Side-chain changes in a nanobody designed against ClpS

The target was a ClpS core domain-containing adaptor protein from an unclassified Helicobacter.

Target sequence: MNDNSLQKDSVLPIFNAVVILKDDDLTLEFLLSLLTSLFRKNEMEANDIIMDVYHNDESVVGIYTYDIAEYKTQLALGLARSLGESLRLELRRVA

Starting nanobody, numbered sequentially: QVQLQESGGGLVQAGGSLKLSCTASGLTDSINYMGWFRQIARKKREFVASISLSSGKANYLDSVKGRFIISRDDAKNTLYLQMNSLKPEDTAVYYCAAVEFSDEGGEFVSTWYWGQGTQVTVSS

Modelled complex:
């Protein structure tokens, strides 16, 4: 009878932070293009992220479900490689 | 329609120089980068250099840094690649490219435009 404990929804979304790391060779305007277009930040949010990177060597760009975080990260890294940009992104699980 | 045409390739001795040109037509203000790529027969196309059209900042493949210089002339819509101290491994077909970023219904899209290529051959 009681599969009720087995019927609890056990699928919880896994969230990841996309984190940008400081890199002195990264073109600022390339980063701004990614933040505003791919990561959908407005001007104030993008500026805050850039200041965080310069002061703290890293910043959270956004928090997404794992599949979306990985998609956005791979797209950004692929474009950076194609243009010779030195972009560093990490996924970090959010507890 | 964006169209790109390369010129300036040719045969040169090792240690020599060449200057490639890429004349562009149909460029819009939405083009974010232009660049040079090269392809040795039967290999994947390799990044050589790029330049941001808004800031003018250039990026280079490590093996060409200090030897190649990318630049542009906005008035003529022409991209250049000055190639100095050429080596036999620089032998390739060189392609000009332009890239625009856009937002299509909430999705980020990069659109690439390519020229037909110009052959550079460096003899030892």
């Amino acid at each position: 009878m009681n599969d009720n404990s087995l019927q609890k929804d056990s699928v919880l979304p896994i969230f990841n932070a996309v984190v940008i790391l400081k890199d002195d060779d990264l073109t600022l305007e390339f980063l701004l293009s990614l933040l505003t277009s791919l990561f959908r930040k407005n001007e104030m949010e993008a500026n805050d992220i850039i200041m965080d990177v310069y002061h703290n060597d890293e910043s959270v760009v956004g928090i997404y479900t794992y599949d979306i975080a990985e998609y956005k990260t791979q797209l950004a890294l692929g474009l950076a490689r194609s243009l010779g940009e030195s972009l560093r992104l990490e996924l970090r699980r959010v507890a | 329609q964006v169209q790109l045409q390369e010129s300036g390739g040719g045969l040169v001795q090792a240690g020599g120089s060449l200057k490639l040109s890429c004349t562009a037509s149909g460029l819009t203000d939405s083009i974010n980068y232009m660049g040079w790529f090269r392809q040795i027969a039967r290999k994947k196309r390799e990044f050589v250099a790029s330049i941001s059209l808004s800031s003018g900042k250039a990026n280079y493949l490590d093996s060409v840094k200090g030897r190649f210089i990318i630049s542009r002339d906005d008035a003529k819509n022409t991209l250049y690649l000055q190639m100095n101290s050429l080596k036999p491994e620089d032998t390739a077909v060189y392609y000009c490219a332009a890239v625009e970023f856009s937002d299509e219904g909430g999705e980020f899209v990069s659109t690439w435009y390519w020229g037909q290529g110009t052959q550079v051959t460096v003899s030892s």

All structures and binding outcomes here are computed predictions, with no measured affinities behind them.

Round 1 combined Asp103→Glu and Ser110→Asn in the nanobody's CDR3. In a word, the prediction was worse. Asp103 had formed a salt bridge with target Arg40, while Ser110 only grazed target Leu79. The variant could not be placed reliably on the target, so neither change could be singled out, and the starting sequence remained the working design.

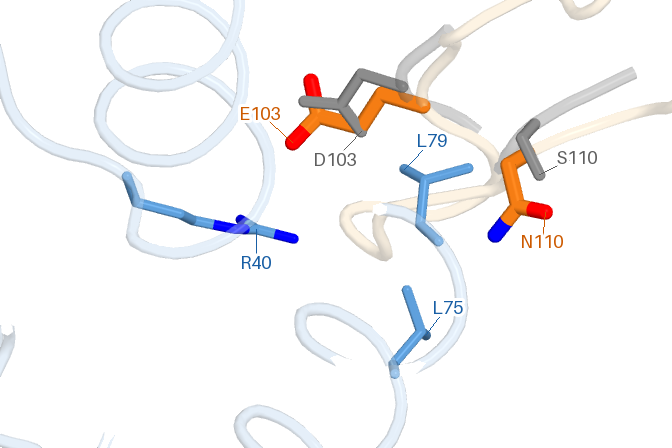
Asp103→Glu and Ser110→Asn near target Arg40, Leu75 and Leu79, with old side chains gray, new ones orange and target residues blue. Each close-up shows one of several predicted models, with close polar atoms joined by dashes; the text goes by what most predictions agree on, which may be fewer bonds.

Round 2 made Ser52→Ile and Ser55→Phe in CDR2. The predicted call was worse. Ser52 had lacked a stable contact, and Ser55 had rested against target Glu29. Bulky hydrophobic groups may be poor neighbors for that carboxylate, but no dependable binding geometry emerged to show this. Both changes were dropped.

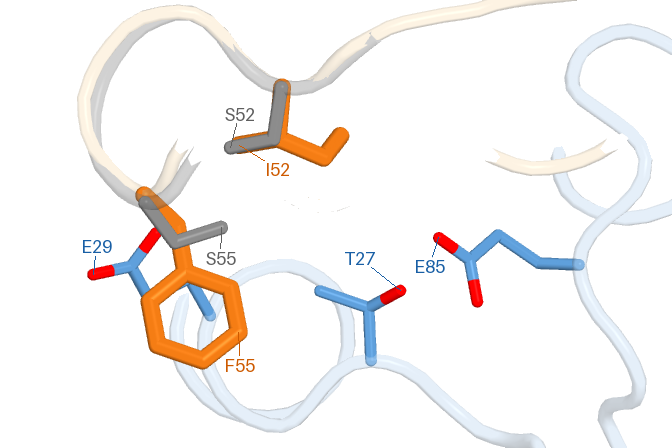
Ser52→Ile and Ser55→Phe, laid onto the earlier pose, with target Thr27, Glu29 and Glu85.

Round 3 paired Tyr33→Met in CDR1 with Glu107→Leu in CDR3. Predicted binding deteriorated. Tyr33 had lain against target Phe30 and Leu83 and hydrogen-bonded to Glu85, whereas Glu107 only brushed target Tyr71. Methionine has neither ring nor hydroxyl, a plausible cost, although the variant's placement was uncertain and the changes were not separated. Neither was kept.

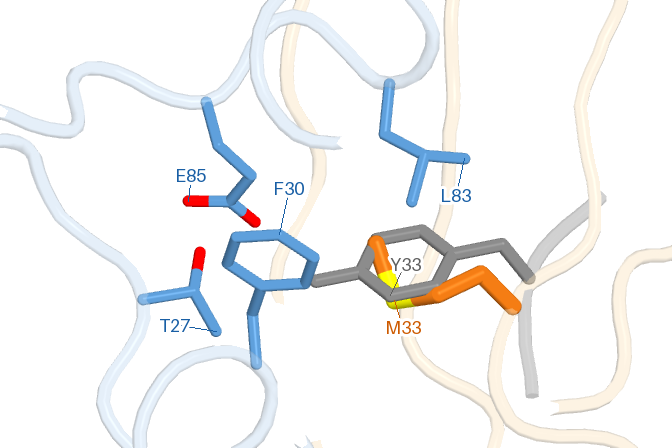
Tyr33→Met with target Thr27, Phe30, Leu83 and Glu85.

Round 4 tested Phe108→Leu alone, in CDR3. With this change, the nanobody was predicted to bind more loosely. The phenyl ring had nestled against target Ser37, Leu38, Leu75 and Leu79, a largely hydrophobic helical surface. Leucine gave no trustworthy complex and was discarded, suggesting that hydrophobicity without the ring's size and shape was insufficient.

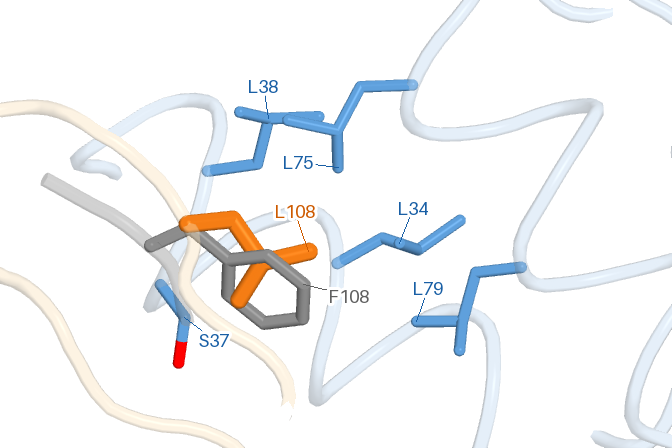
Phe108→Leu with target Leu34, Ser37, Leu38, Leu75 and Leu79.

Round 5 introduced Ser55→Tyr and Phe108→Tyr, which lowered predicted binding. The first put a large ring where serine had met target Glu29, and the second added a hydroxyl to a ring surrounded by target leucines. Crowding or the burial of a polar group could have been responsible, but the complex was too uncertain to tell. The pair was set aside.

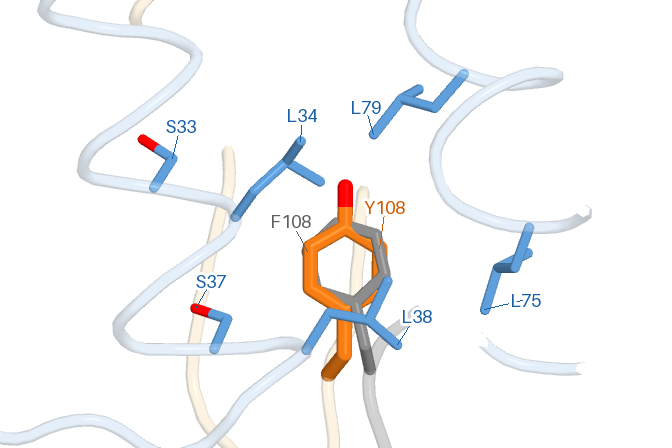
Phe108→Tyr with target Ser33, Leu34, Ser37, Leu38, Leu75 and Leu79.

Round 6 combined Asp103→Glu with Trp112→Leu in CDR3. The one-word summary of the prediction was worse. Trp112 had covered target Ser82 and Leu83, and leucine offers much less surface for that purpose. With no reliable pose, and with the salt-bridge partner of target Arg40 also altered, this explanation remained tentative. The working design was unchanged.

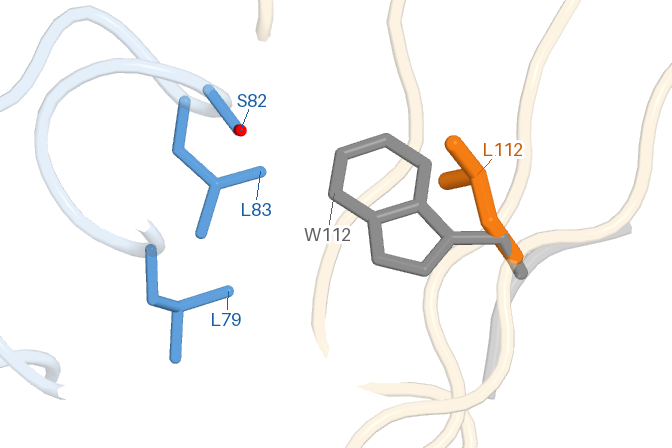
Trp112→Leu, laid onto the earlier pose, with target Leu79, Ser82 and Leu83.

Round 7 made the single change Ser50→Lys in CDR2. The predicted call was better. Serine had hydrogen-bonded to the backbone of target Leu83. Lysine kept that bond, also packed against Leu83 and formed a salt bridge with target Glu85, so its long aliphatic stem and charged tip both appeared useful.

Nearby, the nanobody's Tyr33 traded its hydrogen bond to Glu85 for one to the backbone of target Phe30, and its Asn59 lost contact with target Gly84 and Glu85. The new interactions apparently outweighed these losses, and Lys50 entered the working design.

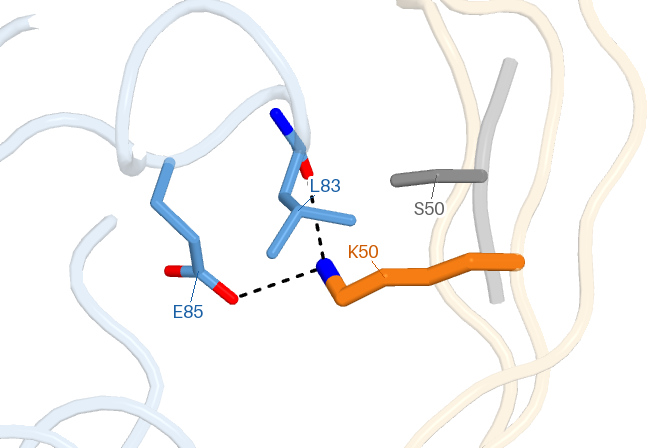
Ser50→Lys with target Leu83 and Glu85.

Round 8 tested Glu107→Gln. Predicted binding remained comparable. Glutamate and glutamine both made only glancing contact with target Tyr71, suggesting that the charge at this peripheral position mattered little. Glu107 was retained.

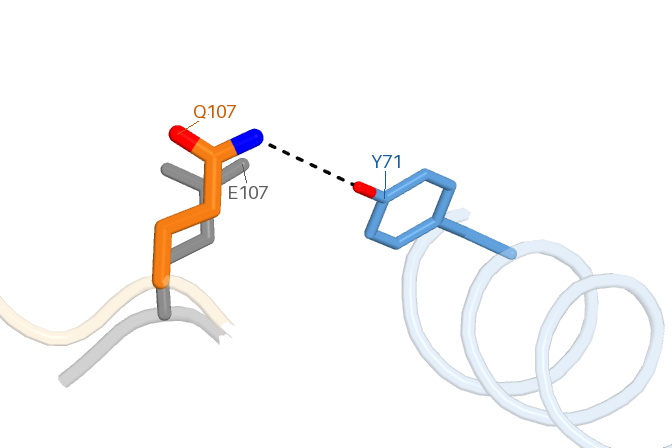
Glu107→Gln with target Tyr71.

Round 9 paired Tyr33→Trp with Ser110→Thr. The resulting nanobody was expected to bind more loosely. Tryptophan packed against target Phe30 and Leu83 but lacked tyrosine's hydrogen bond to the Phe30 backbone, while threonine made fuller contact with target Leu79 than serine had. The added packing may not have compensated for the lost bond, though neither change was isolated. Both were left behind.

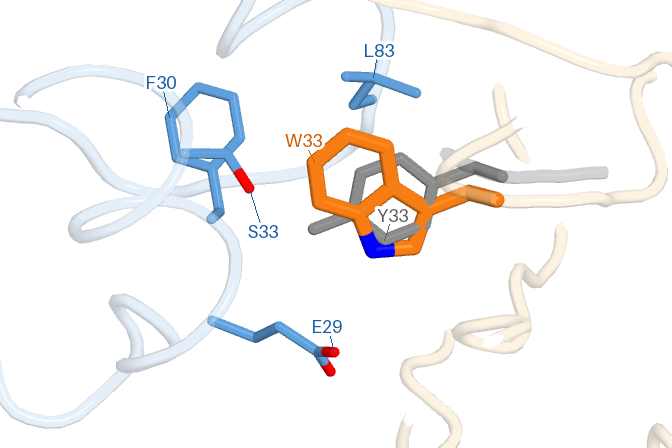
Tyr33→Trp with target Glu29, Phe30, Ser33 and Leu83.

Round 10 introduced Trp112→Tyr, which left predicted binding about the same. Tyrosine kept the contact with target Leu83 but not with Ser82, and the nanobody shifted on the target. Its Tyr33 left Leu83 and gained contacts with target Thr27 and Glu85, its Ser55 lost a hydrogen bond to target Glu29, and its Phe101 came away from target Leu79. These gains and losses seemed to balance, and Trp112 stayed.

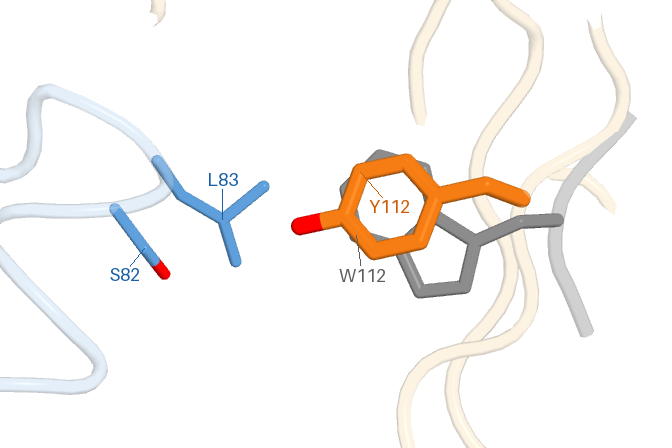
Trp112→Tyr with target Ser82 and Leu83, the old nanobody laid onto the new pose.

Round 11 combined Tyr33→Trp and Ser55→Val. Put briefly, the prediction was far worse. Each change removed a hydrogen-bonding hydroxyl, that of Tyr33 from the target's Phe30 backbone and that of Ser55 from target Glu29. No credible complex was obtained, and the pair was rejected. Tryptophan had still allowed a defined pose in round 9, which cast suspicion on valine or on the combination.

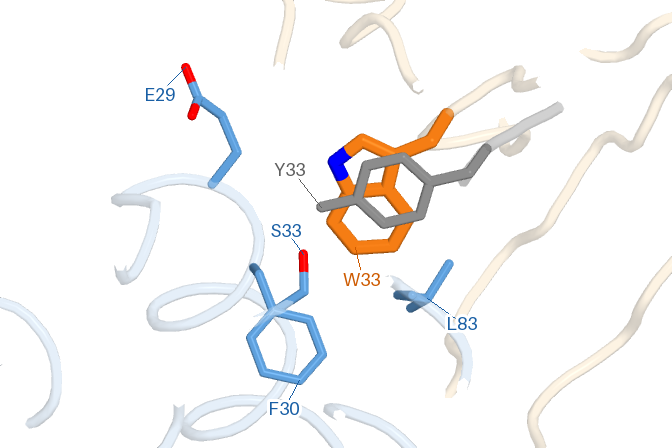
Tyr33→Trp with target Glu29, Phe30, Ser33 and Leu83.

Round 12 made Val99→Ser and Phe101→Met in CDR3. The predicted call was far worse. Val99 had scarcely reached target Leu83, but Phe101 had sat against target Ser33, Leu79 and Leu83. The variant had no well-defined position and was dropped. Flexible methionine may have filled the ring's space poorly, although valine could also have been supporting the loop.

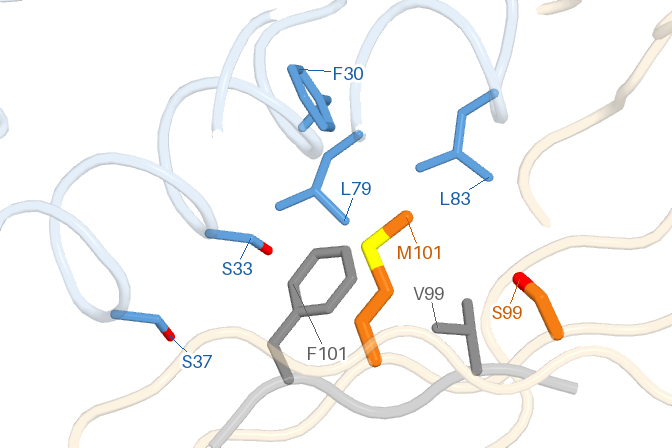
Val99→Ser and Phe101→Met with target Phe30, Ser33, Ser37, Leu79 and Leu83.

Round 13 paired Phe101→Gln with Phe108→Val. Predicted binding deteriorated sharply. Together the two rings had covered the target's hydrophobic surface, including Leu38, Leu75, Leu79 and Leu83. A polar amide and a short branched side chain probably could not replace that cover, and the variant could not be positioned with confidence. Both phenylalanines were retained.

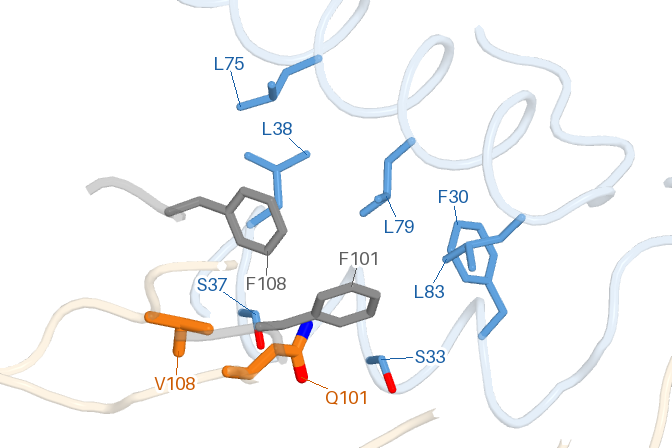
Phe101→Gln and Phe108→Val, laid onto the earlier pose, with target Phe30, Ser33, Ser37, Leu38, Leu75, Leu79 and Leu83.

Round 14 tested Ser54→Arg and Lys57→Arg in CDR2. With both in place, the nanobody was predicted to bind more tightly. Ser54 had hydrogen-bonded to target Glu29, and Lys57 had no persistent contact in the working design. Each arginine merely skimmed Glu29, and the nanobody's Tyr33 lost its bond to the target's Phe30 backbone, so the contacts did not explain the gain. Extra positive charge near an acidic surface was one possible cause. Both arginines were carried forward.

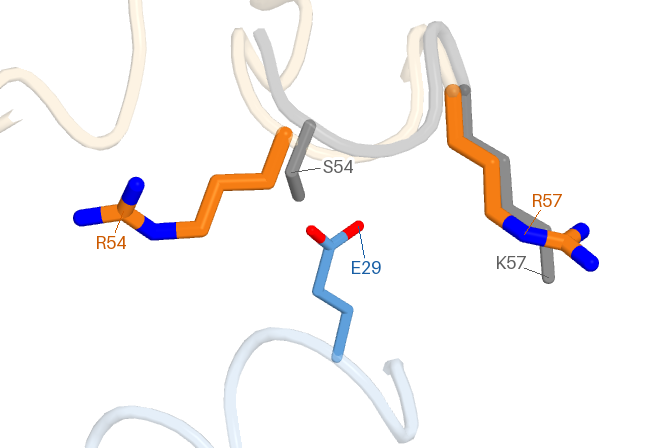
Ser54→Arg and Lys57→Arg with target Glu29.

Round 15 introduced Phe108→Val alone, which greatly lowered predicted binding. The ring had been in contact with target Ser37, Leu38 and Leu79, and with valine the complex was no longer reliably defined. Taken with the leucine result in round 4, this implied that smaller aliphatic side chains could not fill the site. Phe108 stayed.

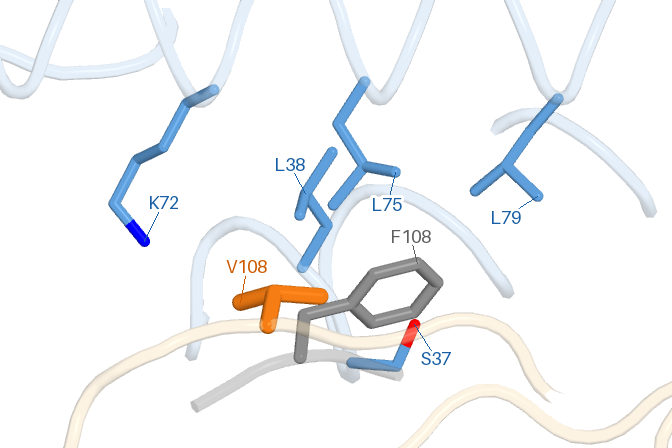
Phe108→Val with target Ser37, Leu38, Lys72, Leu75 and Leu79.

Round 16 combined Phe101→Leu and Asp103→Glu. In a word, the prediction was worse. Leucine still met target Leu79 but lost the ring's contacts with target Ser33 and Leu83, whereas glutamate preserved the salt bridge with target Arg40. Reduced packing at position 101 was therefore the likelier cause, and the pair was not adopted.

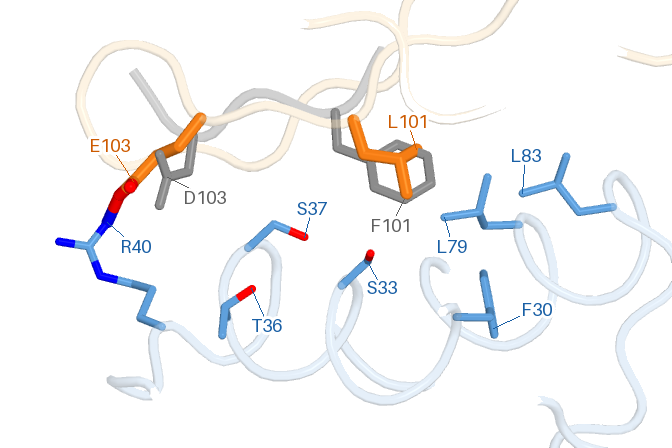
Phe101→Leu and Asp103→Glu with target Phe30, Ser33, Thr36, Ser37, Arg40, Leu79 and Leu83.

Round 17 made Asp103→Glu and Thr111→Val in CDR3. The predicted call was better. Glutamate bridged to target Arg40 as aspartate had, and neither residue at position 111 made lasting contact with the target. The contacts thus offered no explanation, and the gain belonged to the pair, which joined the working design. The result also suggested that the accompanying changes, rather than Glu103, had been the main liabilities in rounds 1, 6 and 16.

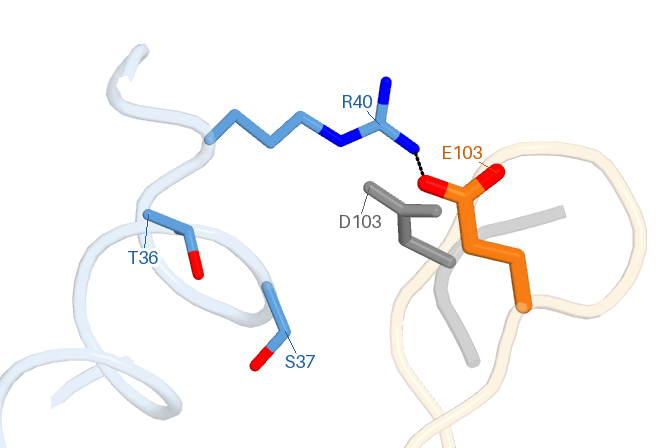
Asp103→Glu with target Thr36, Ser37 and Arg40.

Round 18 tested Gly106→Tyr in CDR3. Predicted binding deteriorated. The glycine backbone had hydrogen-bonded to target Arg40, whereas tyrosine made only marginal contact with it. Glycine can adopt backbone angles that are unfavorable for other residues and may have let the loop present itself to the arginine. Gly106 was kept.

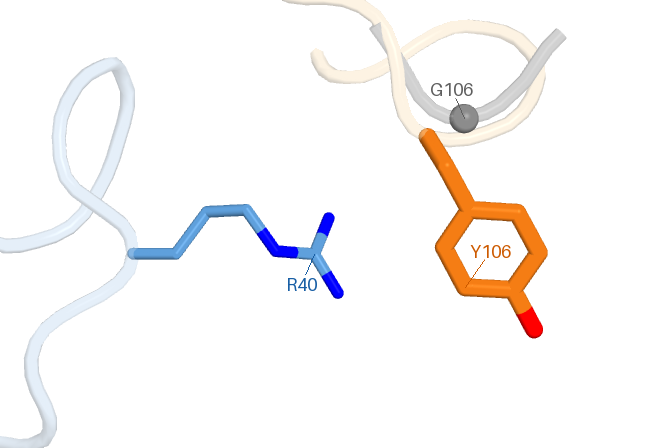
Gly106→Tyr with target Arg40.

The best design overall was that of round 17, carrying Ser50→Lys, Ser54→Arg, Lys57→Arg, Asp103→Glu and Thr111→Val. It was predicted to bind far better than the starting nanobody, with a confidently modelled interface.

Final sequence: QVQLQESGGGLVQAGGSLKLSCTASGLTDSINYMGWFRQIARKKREFVAKISLRSGRANYLDSVKGRFIISRDDAKNTLYLQMNSLKPEDTAVYYCAAVEFSEEGGEFVSVWYWGQGTQVTVSS

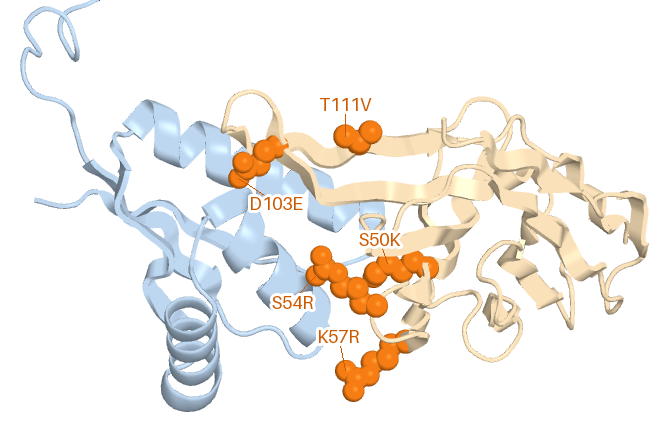
The whole final complex, with the target pale blue, the nanobody pale orange and side chains that differ from the start as orange spheres.

Overall, the predictions favored aromatic cover over the target's hydrophobic helical surface. In the final design, Phe101 lay against target Phe30, Ser33, Ser37, Leu79 and Leu83, and Phe108 against target Ser37, Leu38 and Leu79. The nanobody's Tyr33, framework Phe47 and Trp112 gathered around target Leu83, with tyrosine an acceptable alternative at position 112.

Around this core, the predictions favored complementary polar groups. These were Lys50 for target Glu85 and the Leu83 backbone, an acidic residue at position 103 and the Gly106 backbone for target Arg40, and small hydrogen-bonding serines at positions 52 and 55 for target Glu29. Arginines at 54 and 57 were favored as a pair, as were Glu103 and Val111, for reasons the contacts left open.

The predictions disfavored smaller aliphatic residues at position 108 and tyrosine in place of Gly106. On the less direct evidence of paired changes, they also argued against replacing Tyr33 or Phe101, adding a hydroxyl to Phe108, putting leucine at 112, or placing bulky or hydrophobic side chains at 52 and 55 beside the target's Glu29.